# A nanobody against a VapC family toxin

The binder covers a mostly helical surface, rich in charged and aromatic side chains, on a type II toxin-antitoxin system VapC family toxin from Gammaproteobacteria. All structures and binding outcomes here are computed, with no experiment behind them.

Target: MSGRIVADTSVFLAVALAEPERDWIVEVTADCTVLAPEVLPFEIGNALSAMVRRNRLTGDEALGVLECVRQIPVHLVPVDIDKALSLATEFNIYAYDAYFLQSAWRFSCPLLTLDKGMRRIADHLGVRMIRR

Starting nanobody: QVQLQESGGGLVQPGGSLRLSCAASGSGFRIHVMGWYRQAPGKQREQVATILLLSETKYADSVKGRFTISRDNAKNTVYLQMNSLKPEDTAVYYCNARARSALDETLDSWGQGTQVTVSS

Predicted starting complex, target first:
Amino acid sequence: MSGRIVADTSVFLAVALAEPERDWIVEVTADCTVLAPEVLPFEIGNALSAMVRRNRLTGDEALGVLECVRQIPVHLVPVDIDKALSLATEFNIYAYDAYFLQSAWRFSCPLLTLDKGMRRIADHLGVRMIRR
Amino acid sequence: QVQLQESGGGLVQPGGSLRLSCAASGSGFRIHVMGWYRQAPGKQREQVATILLLSETKYADSVKGRFTISRDNAKNTVYLQMNSLKPEDTAVYYCNARARSALDETLDSWGQGTQVTVSS
């Protein structure tokens, strides 16, 4: 038995931005080891910069959110880019989504994501999803 | 929708080998994942080995190095080569296929099961 889960970028941002889902995420992860592929910090940076470009955050606010994300416990796992790319081409998705799906499939971990598209592909793969 | 035909089970002595086969038939879907699961009496069904369409594989720790999963995509057939069999491998083995329909629905199909018995 394992209390390990894979969480994607949407989860970390929801916690750091105090989105409505934050309290539920904290509750369901309280006794879990949270894993993510090692690309996670780069995906956080990409998401925050996109928010600044859309005037959702200032640059100073984005840096503050990044510091908040750094305080969220996570174990980063290596990425197998060949296998993740294979998955991405099979499902016609971007590689950055495939890294998280491939990690969850490879480690036989449930996936925690706020993205409905990710949940649909997880279902096709037989990756368990954490649901409210 | 996805129909699964299993074969290859039987009785074998410890240390022996068996090869299970499972052919999928039907139309209107793409099979992304095929695999083998097993269930011993009084136990929960457990994953043995799974294989993705582009051939990435995953194994239960208890069978690594002894079992090999492969698939022939032209025939929609998955195989499980079981070597160095132990009494603990005794179970009903089930073929599983997860497919995507044209409507993007997951079709999760199971075979009828085939008995593998490892005993003196």
């Amino acid at each position: 038995m394992s209390g390990r889960i894979v969480a994607d970028t949407s989860v970390f941002l929801a916690v750091a931005l105090a989105e409505p889902e934050r309290d539920w995420i904290v509750e369901v992860t309280a006794d879990c080891t949270v894993l993510a592929p090692e690309v996670l910090p780069f995906e956080i940076g990409n998401a925050l910069s996109a928010m600044v470009r859309r005037n959702r955050l200032t640059g100073d606010e984005a840096l503050g959110v990044l510091e908040c994300v750094r305080q969220i416990p996570v174990h980063l796992v290596p990425v197998d880019i060949d296998k993740a790319l294979s998955l991405a081409t099979e499902f016609n998705i971007y590689a950055y989504d495939a890294y998280f799906l491939q990690s969850a499939w490879r480690f036989s971990c449930p996936l925690l994501t706020l993205d409905k598209g990710m949940r649909r592909i997880a279902d096709h793969l037989g990756v368990r999803m954490i649901r409210r | 929708q996805v129909q699964l035909q299993e074969s290859g089970g039987g009785l074998v002595q410890p240390g022996g080998s068996l090869r299970l086969s499972c052919a999928a038939s039907g139309s209107g879907f793409r099979i992304h994942v095929m695999g083998w699961y097993r269930q011993a009496p009084g136990k929960q069904r457990e994953q043995v080995a799974t294989i993705l369409l582009l051939s990435e594989t995953k194994y239960a720790d208890s069978v690594k190095g002894r079992f090999t999963i492969s698939r022939d995509n032209a025939k929609n057939t998955v195989y499980l080569q079981m070597n160095s069999l132990k009494p603990e491998d005794t179970a009903v083995y089930y073929c599983n296929a997860r497919a995507r329909s044209a409507l993007d629905e997951t079709l999760d199909s199971w075979g009828q099961g085939t008995q593998v018995t490892v005993s003196s």

Numbering is sequential along each chain, without an antibody scheme. Initially, the binder's CDR1 loop meets target Glu90 and Phe91, CDR2 lies against target Trp105, and CDR3 reaches target Arg120, Asp123 and His124. Each variant is built from and compared with the baseline, the best design so far.

## L52F + L54V + D104K

In terms of predicted binding, L52F + L54V + D104K is a large step backward. No reliable pose emerges. The CDR2 leucines normally rest on target Trp105 and Ser86, while CDR3 Asp104 forms a salt bridge with target Arg120, which lysine would probably repel.

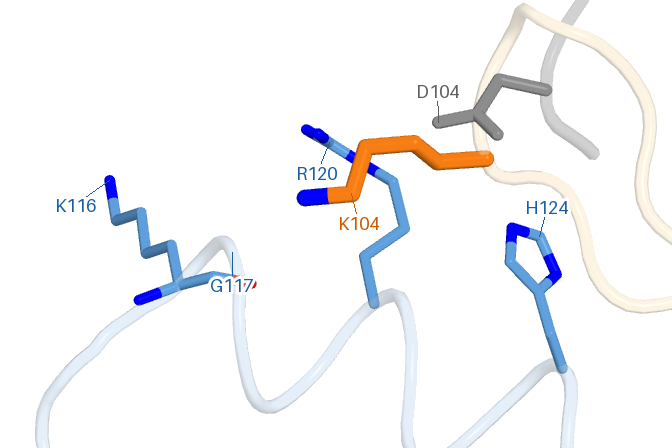
D104K overlaid on the baseline pose near target Arg120 and His124, with the old side chain gray, the new one orange and target residues blue. The close-ups each come from a single predicted structure, whose polar contacts are dashed; the text counts only contacts that most of the models share.

## R30P + R98S

The modelled grip of R30P + R98S loosens sharply. Its placement is uncertain. Serine cannot reproduce the salt bridge from CDR3 Arg98 to target Asp123, and proline may constrain CDR1, where Arg30 only grazes target Glu90.

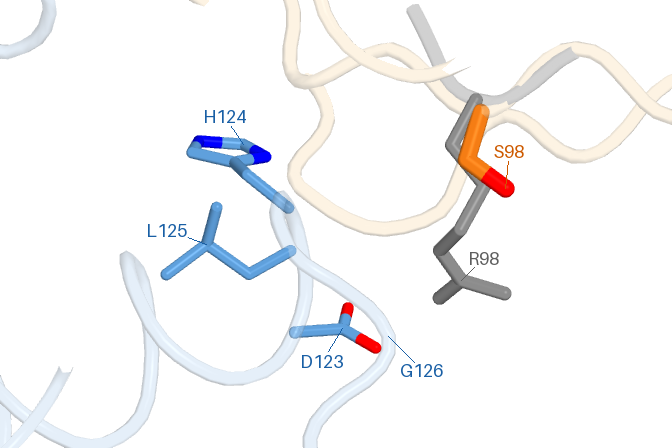
R98S overlaid on the baseline pose near target Asp123 and Gly126.

## H32Y + E56Q

H32Y + E56Q compromises predicted affinity. The binder shifts pose: CDR1 His32 hydrogen-bonded to target Glu90 and lay against Phe91, whereas Tyr32 meets target Pro73. In CDR2, neutral Gln56 keeps none of glutamate's contacts with target Lys83, Gln102 and Trp105.

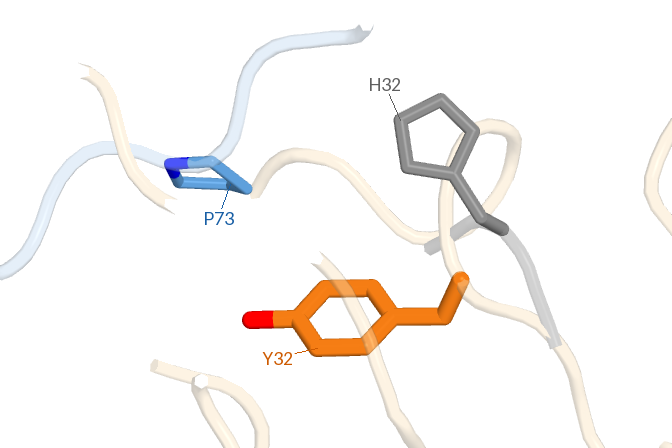
H32Y near target Pro73, with the two binders superimposed.

## L52K + L53F + L54K

For computed binding, L52K + L53F + L54K is a major setback. The model finds no convincing complex. These CDR2 leucines cover target Trp105, Glu90 and Ser86, respectively, and lysines here may be costly to shield from water.

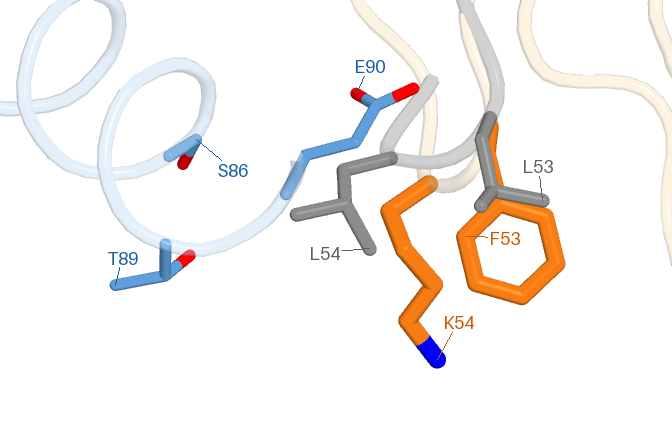
L53F and L54K overlaid on the baseline pose near target Ser86 and Glu90.

## R98Y + R100K + E105Y

The predicted hold of R98Y + R100K + E105Y weakens greatly. No clear pose survives these CDR3 mutations. Tyr98 lacks the charge to pair with target Asp123, though replacing binder Arg100, which leans on target His124, and Glu105, which brushes it, could also matter.

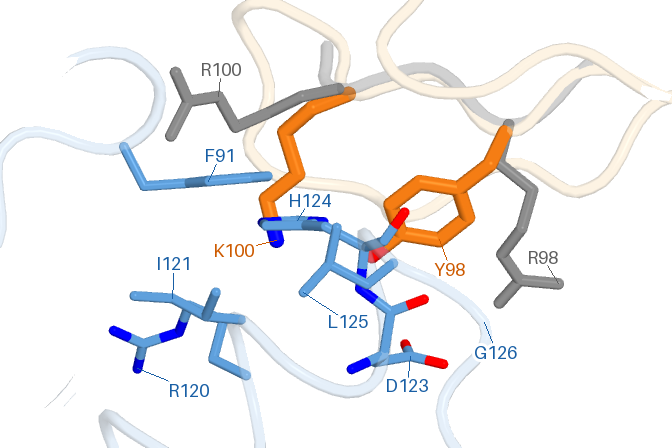
R98Y and R100K overlaid on the baseline pose near target Phe91, Asp123 and His124.

## E56Q + T57Y + K58L

E56Q + T57Y + K58L severely reduces expected affinity. The pose is unresolved. Leucine cannot make the side-chain hydrogen bonds that CDR2 Lys58 offers to target Ser108 and the Trp105 backbone. Binder position 56 also loses its charge, and peripheral Thr57 gains bulk.

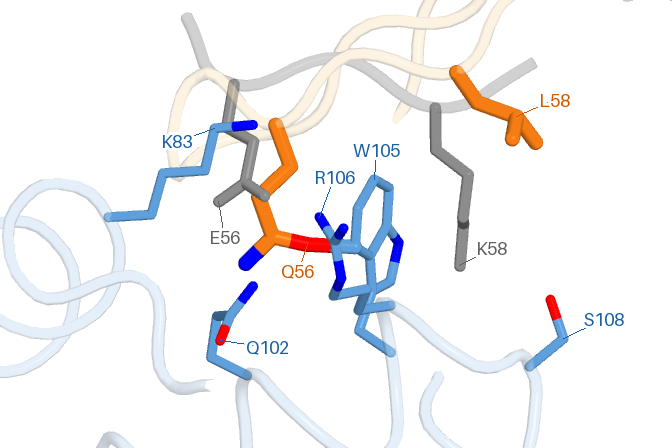
E56Q and K58L near target Lys83, Trp105 and Ser108.

## R100T + D104Q + T106R

In modelled binding, R100T + D104Q + T106R falls far below the baseline. No dependable pose forms. All three original CDR3 residues contact target His124. Glutamine gives up the charge pairing with target Arg120, and arginine may be too long for Thr106's hydrogen-bonding site.

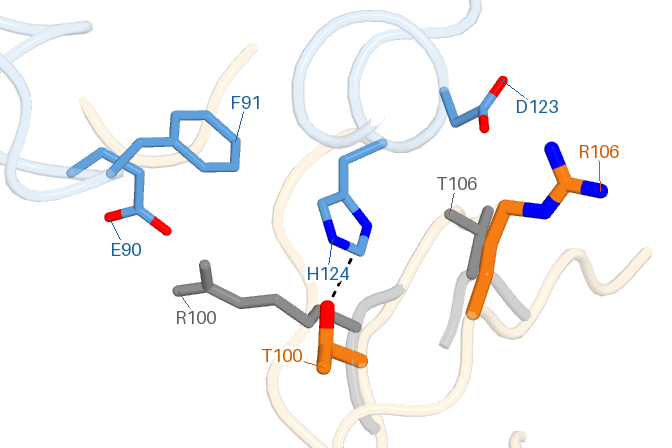
T106R and R100T near target Asp123 and His124.

## D104P + T106Y

The computed grip of D104P + T106Y slackens drastically. The binder has no settled position. Proline cannot pair with target Arg120, and tyrosine probably crowds the spot where binder Thr106 hydrogen-bonds to target Asp123 and His124.

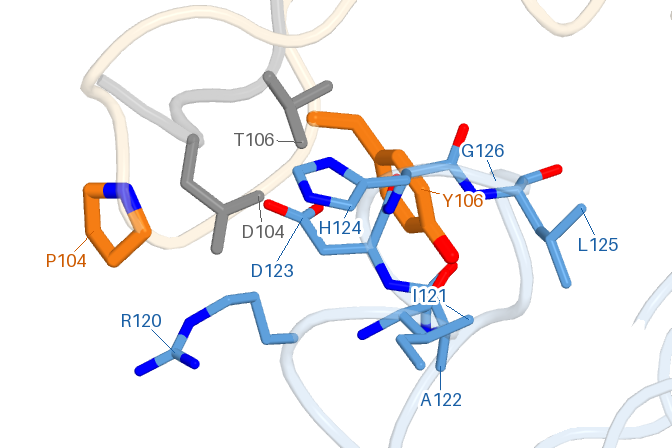
T106Y and D104P overlaid on the baseline pose near target Arg120, Asp123 and His124.

## L53R + E56D

L53R + E56D boosts predicted affinity. This variant becomes the baseline. In CDR2, Arg53 lies against target Glu90 as leucine did, now with a complementary charge. The shorter Asp56 retains contacts with target Gln102 and Trp105 and adds a salt bridge to target Lys83. Better charge matching is a plausible cause, although neither mutation is tested alone.

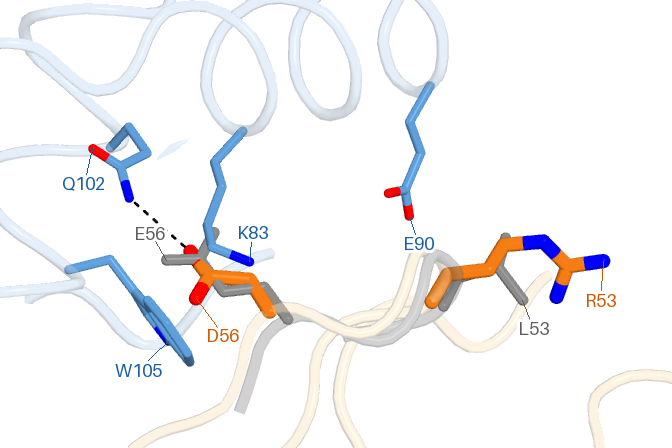
E56D and L53R near target Lys83, Glu90, Gln102 and Trp105.

## S55G + T57E

In terms of predicted binding, S55G + T57E is neither a gain nor a loss. The baseline stays. CDR2 position 55 has no lasting target contact either way, and position 57 still only skims target Trp105, which may explain the tolerance.

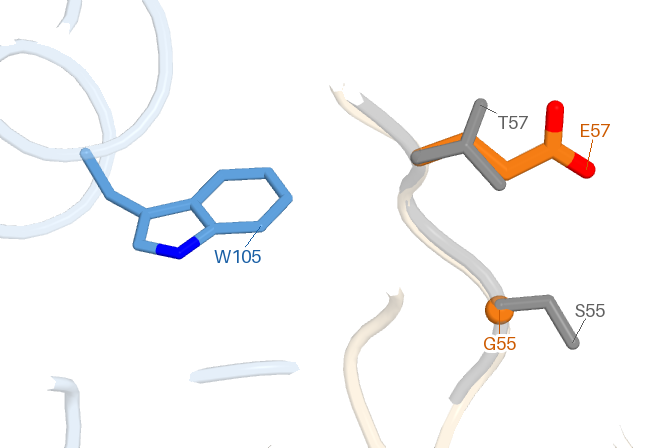
T57E and S55G near target Trp105.

## F29V + L54T + S55G

The modelled grip of F29V + L54T + S55G tightens greatly. All three mutations carry forward. In CDR2, the compact, polar Thr54 keeps leucine's contact with target Ser86 and adds Leu87, while Gly55 grazes target Lys83. CDR1 position 29 makes no stable target contact before or after.

Elsewhere, binder Arg30 gains a salt bridge to target Glu90 as binder Arg53 leaves it. Binder Asp56 now pairs with target Arg106 and loses its hydrogen bond to Gln102. Smaller side chains may let the loops settle closer. S55G brought no gain alongside T57E, but individual contributions remain unresolved.

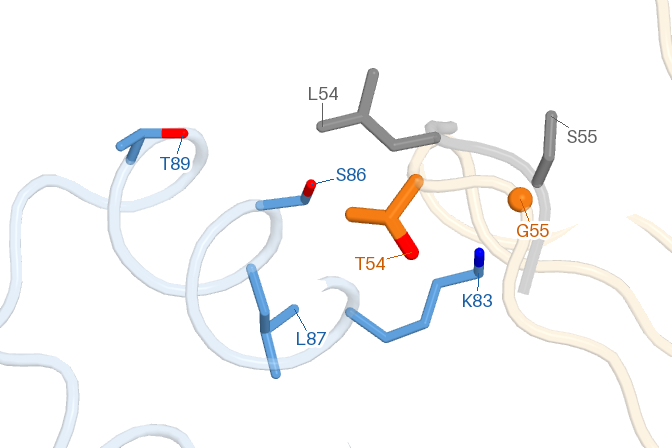
L54T and S55G near target Lys83, Ser86 and Leu87.

## T50S + G55A + R100G

T50S + G55A + R100G lowers expected affinity. Binder Arg100 rests on target Phe91 and His124 in this baseline, and glycine leaves only a faint touch on His124, a likely cost. Binder positions 50 and 55 remain marginal, but His32 loses target Glu90 and Thr54 loses target Leu87, despite new contacts with target His124 and Glu90, respectively.

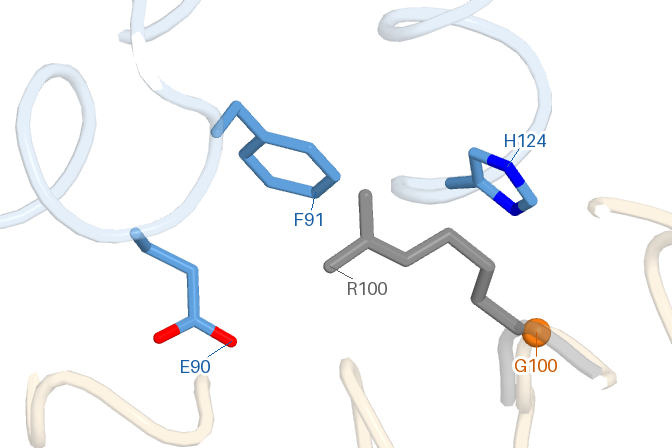
R100G near target Glu90, Phe91 and His124.

## D56E + R100Y

For computed binding, D56E + R100Y is a large step down. Binder Glu56 recovers the hydrogen bond to target Gln102 but forfeits the Arg106 salt bridge. Binder Tyr100 contacts target His124 without reaching Phe91. Binder Thr54 and Arg98 also lose their packing against target Leu87 and His124, suggesting a wider disturbance.

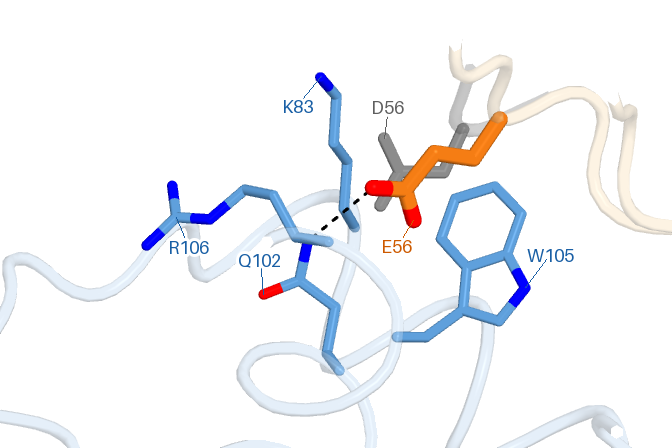
D56E near target Lys83, Gln102, Trp105 and Arg106.

## T50I + D104K + T106A

The predicted hold of T50I + D104K + T106A weakens sharply. No trustworthy pose remains. Binder Lys104 again sets a positive charge against target Arg120, and Ala106 lacks a hydroxyl for target Asp123 and His124. The role of binder position 50, at the edge of target Trp105, is unclear.

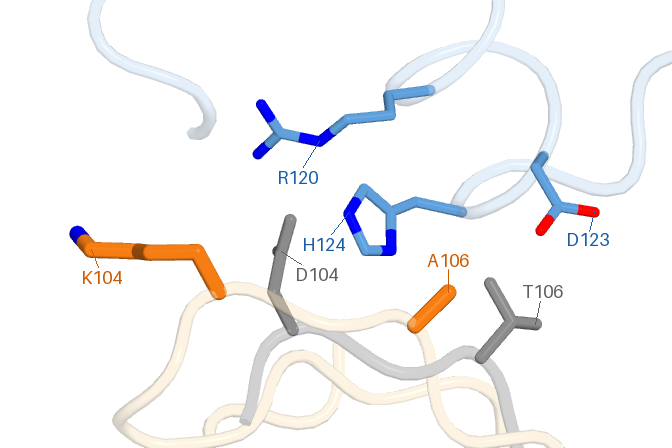
T106A and D104K near target Arg120, Asp123 and His124.

## I51M + L52Y

I51M + L52Y greatly compromises modelled affinity. The binder cannot be placed with confidence. CDR2 Ile51 hardly meets target Trp105, whereas Leu52 sits against it. As with phenylalanine earlier, an aromatic ring may fit that site poorly.

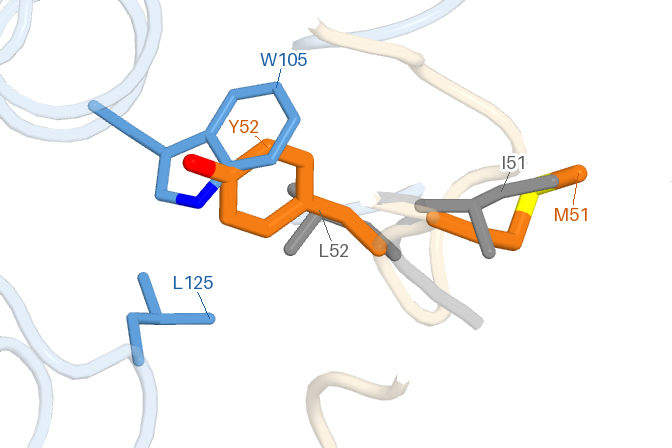
L52Y and I51M overlaid on the baseline pose near target Trp105 and Leu125.

## D56N + R100G

In predicted binding, D56N + R100G is a major loss. No firm pose appears. Binder Asn56 resembles aspartate in shape but cannot form its salt bridge to target Arg106. Since R100G did less harm in another combination, the missing negative charge probably contributes.

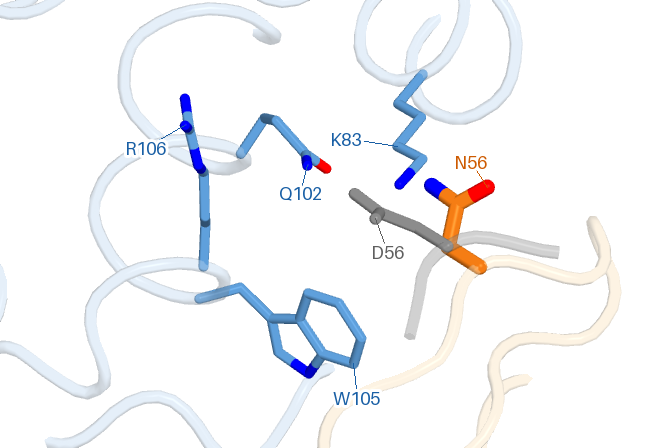
D56N near target Lys83, Trp105 and Arg106.

## R98F + R100Y + D104G

The computed grip of R98F + R100Y + D104G loosens severely. Its pose is indeterminate. These mutations remove the charges behind CDR3's salt bridges to target Asp123 and Arg120, and aromatic bulk apparently cannot compensate.

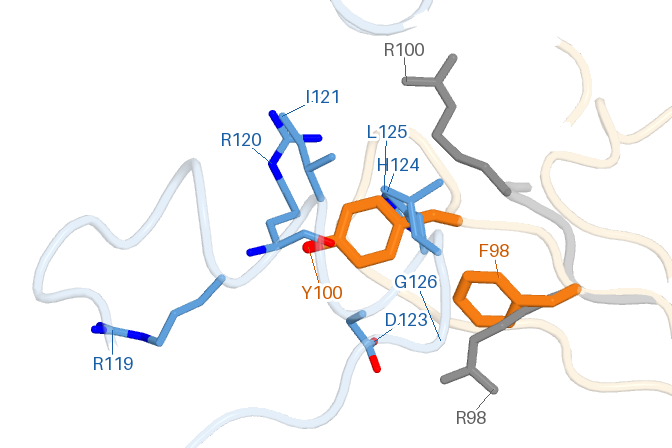
R98F and R100Y overlaid on the baseline pose near target Arg120, Asp123 and His124.

## D56E + T57G + R98N

D56E + T57G + R98N strongly reduces predicted affinity. Binder Asn98 loses arginine's bonds to target Asp123 and only brushes His124 and Gly126. Binder Glu56 again trades target Arg106 for Gln102, and Thr54 again loses target Leu87. Binder position 57 stays peripheral.

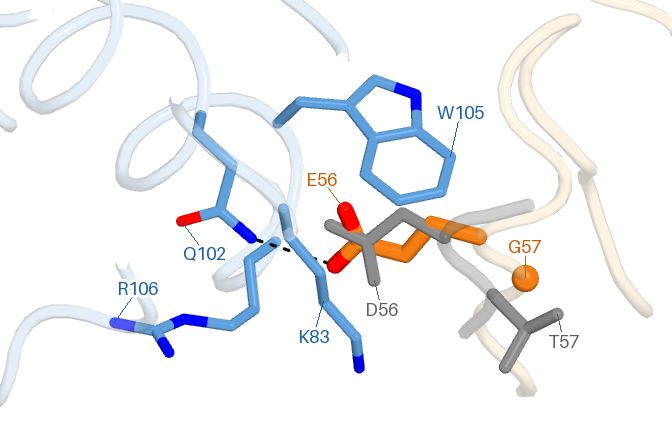
D56E and T57G near target Lys83, Gln102, Trp105 and Arg106.

## What this target wants from a binder

The best design carries F29V + L53R + L54T + S55G + E56D. Its interface is confidently modelled, and its predicted binding far exceeds that of the starting nanobody.

Final nanobody: QVQLQESGGGLVQPGGSLRLSCAASGSGVRIHVMGWYRQAPGKQREQVATILRTGDTKYADSVKGRFTISRDNAKNTVYLQMNSLKPEDTAVYYCNARARSALDETLDSWGQGTQVTVSS

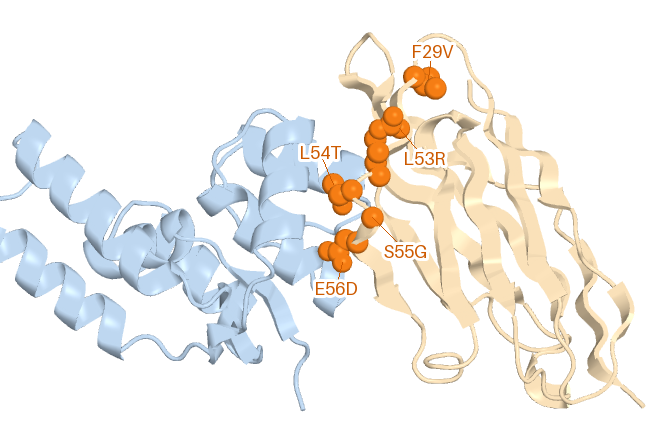
The final complex, with the target pale blue, the binder pale orange and side chains that differ from the start as orange spheres.

Because mutations come in groups, preferences at single positions are inferences. In CDR1, the predictions favor Arg30 and His32 facing target Glu90, with Val33 against target Leu125. In CDR2, they favor aliphatic Leu52 on target Trp105, compact Thr54 at target Ser86 and Leu87, short, acidic Asp56 near target Lys83 and Arg106, and Lys58 donating hydrogen bonds to target Trp105 and Ser108.

In CDR3, they favor Arg98 opposite target Asp123, Asp104 opposite target Arg120, the long Arg100 across target Phe91 and His124, and Thr106's small, polar side chain at target Asp123 and His124.

Binder positions 55 and 57 appear more tolerant. The predictions argue against neutralizing or reversing the paired charges, and against introducing aromatic bulk at binder positions 32, 52, 98, 100 or 106.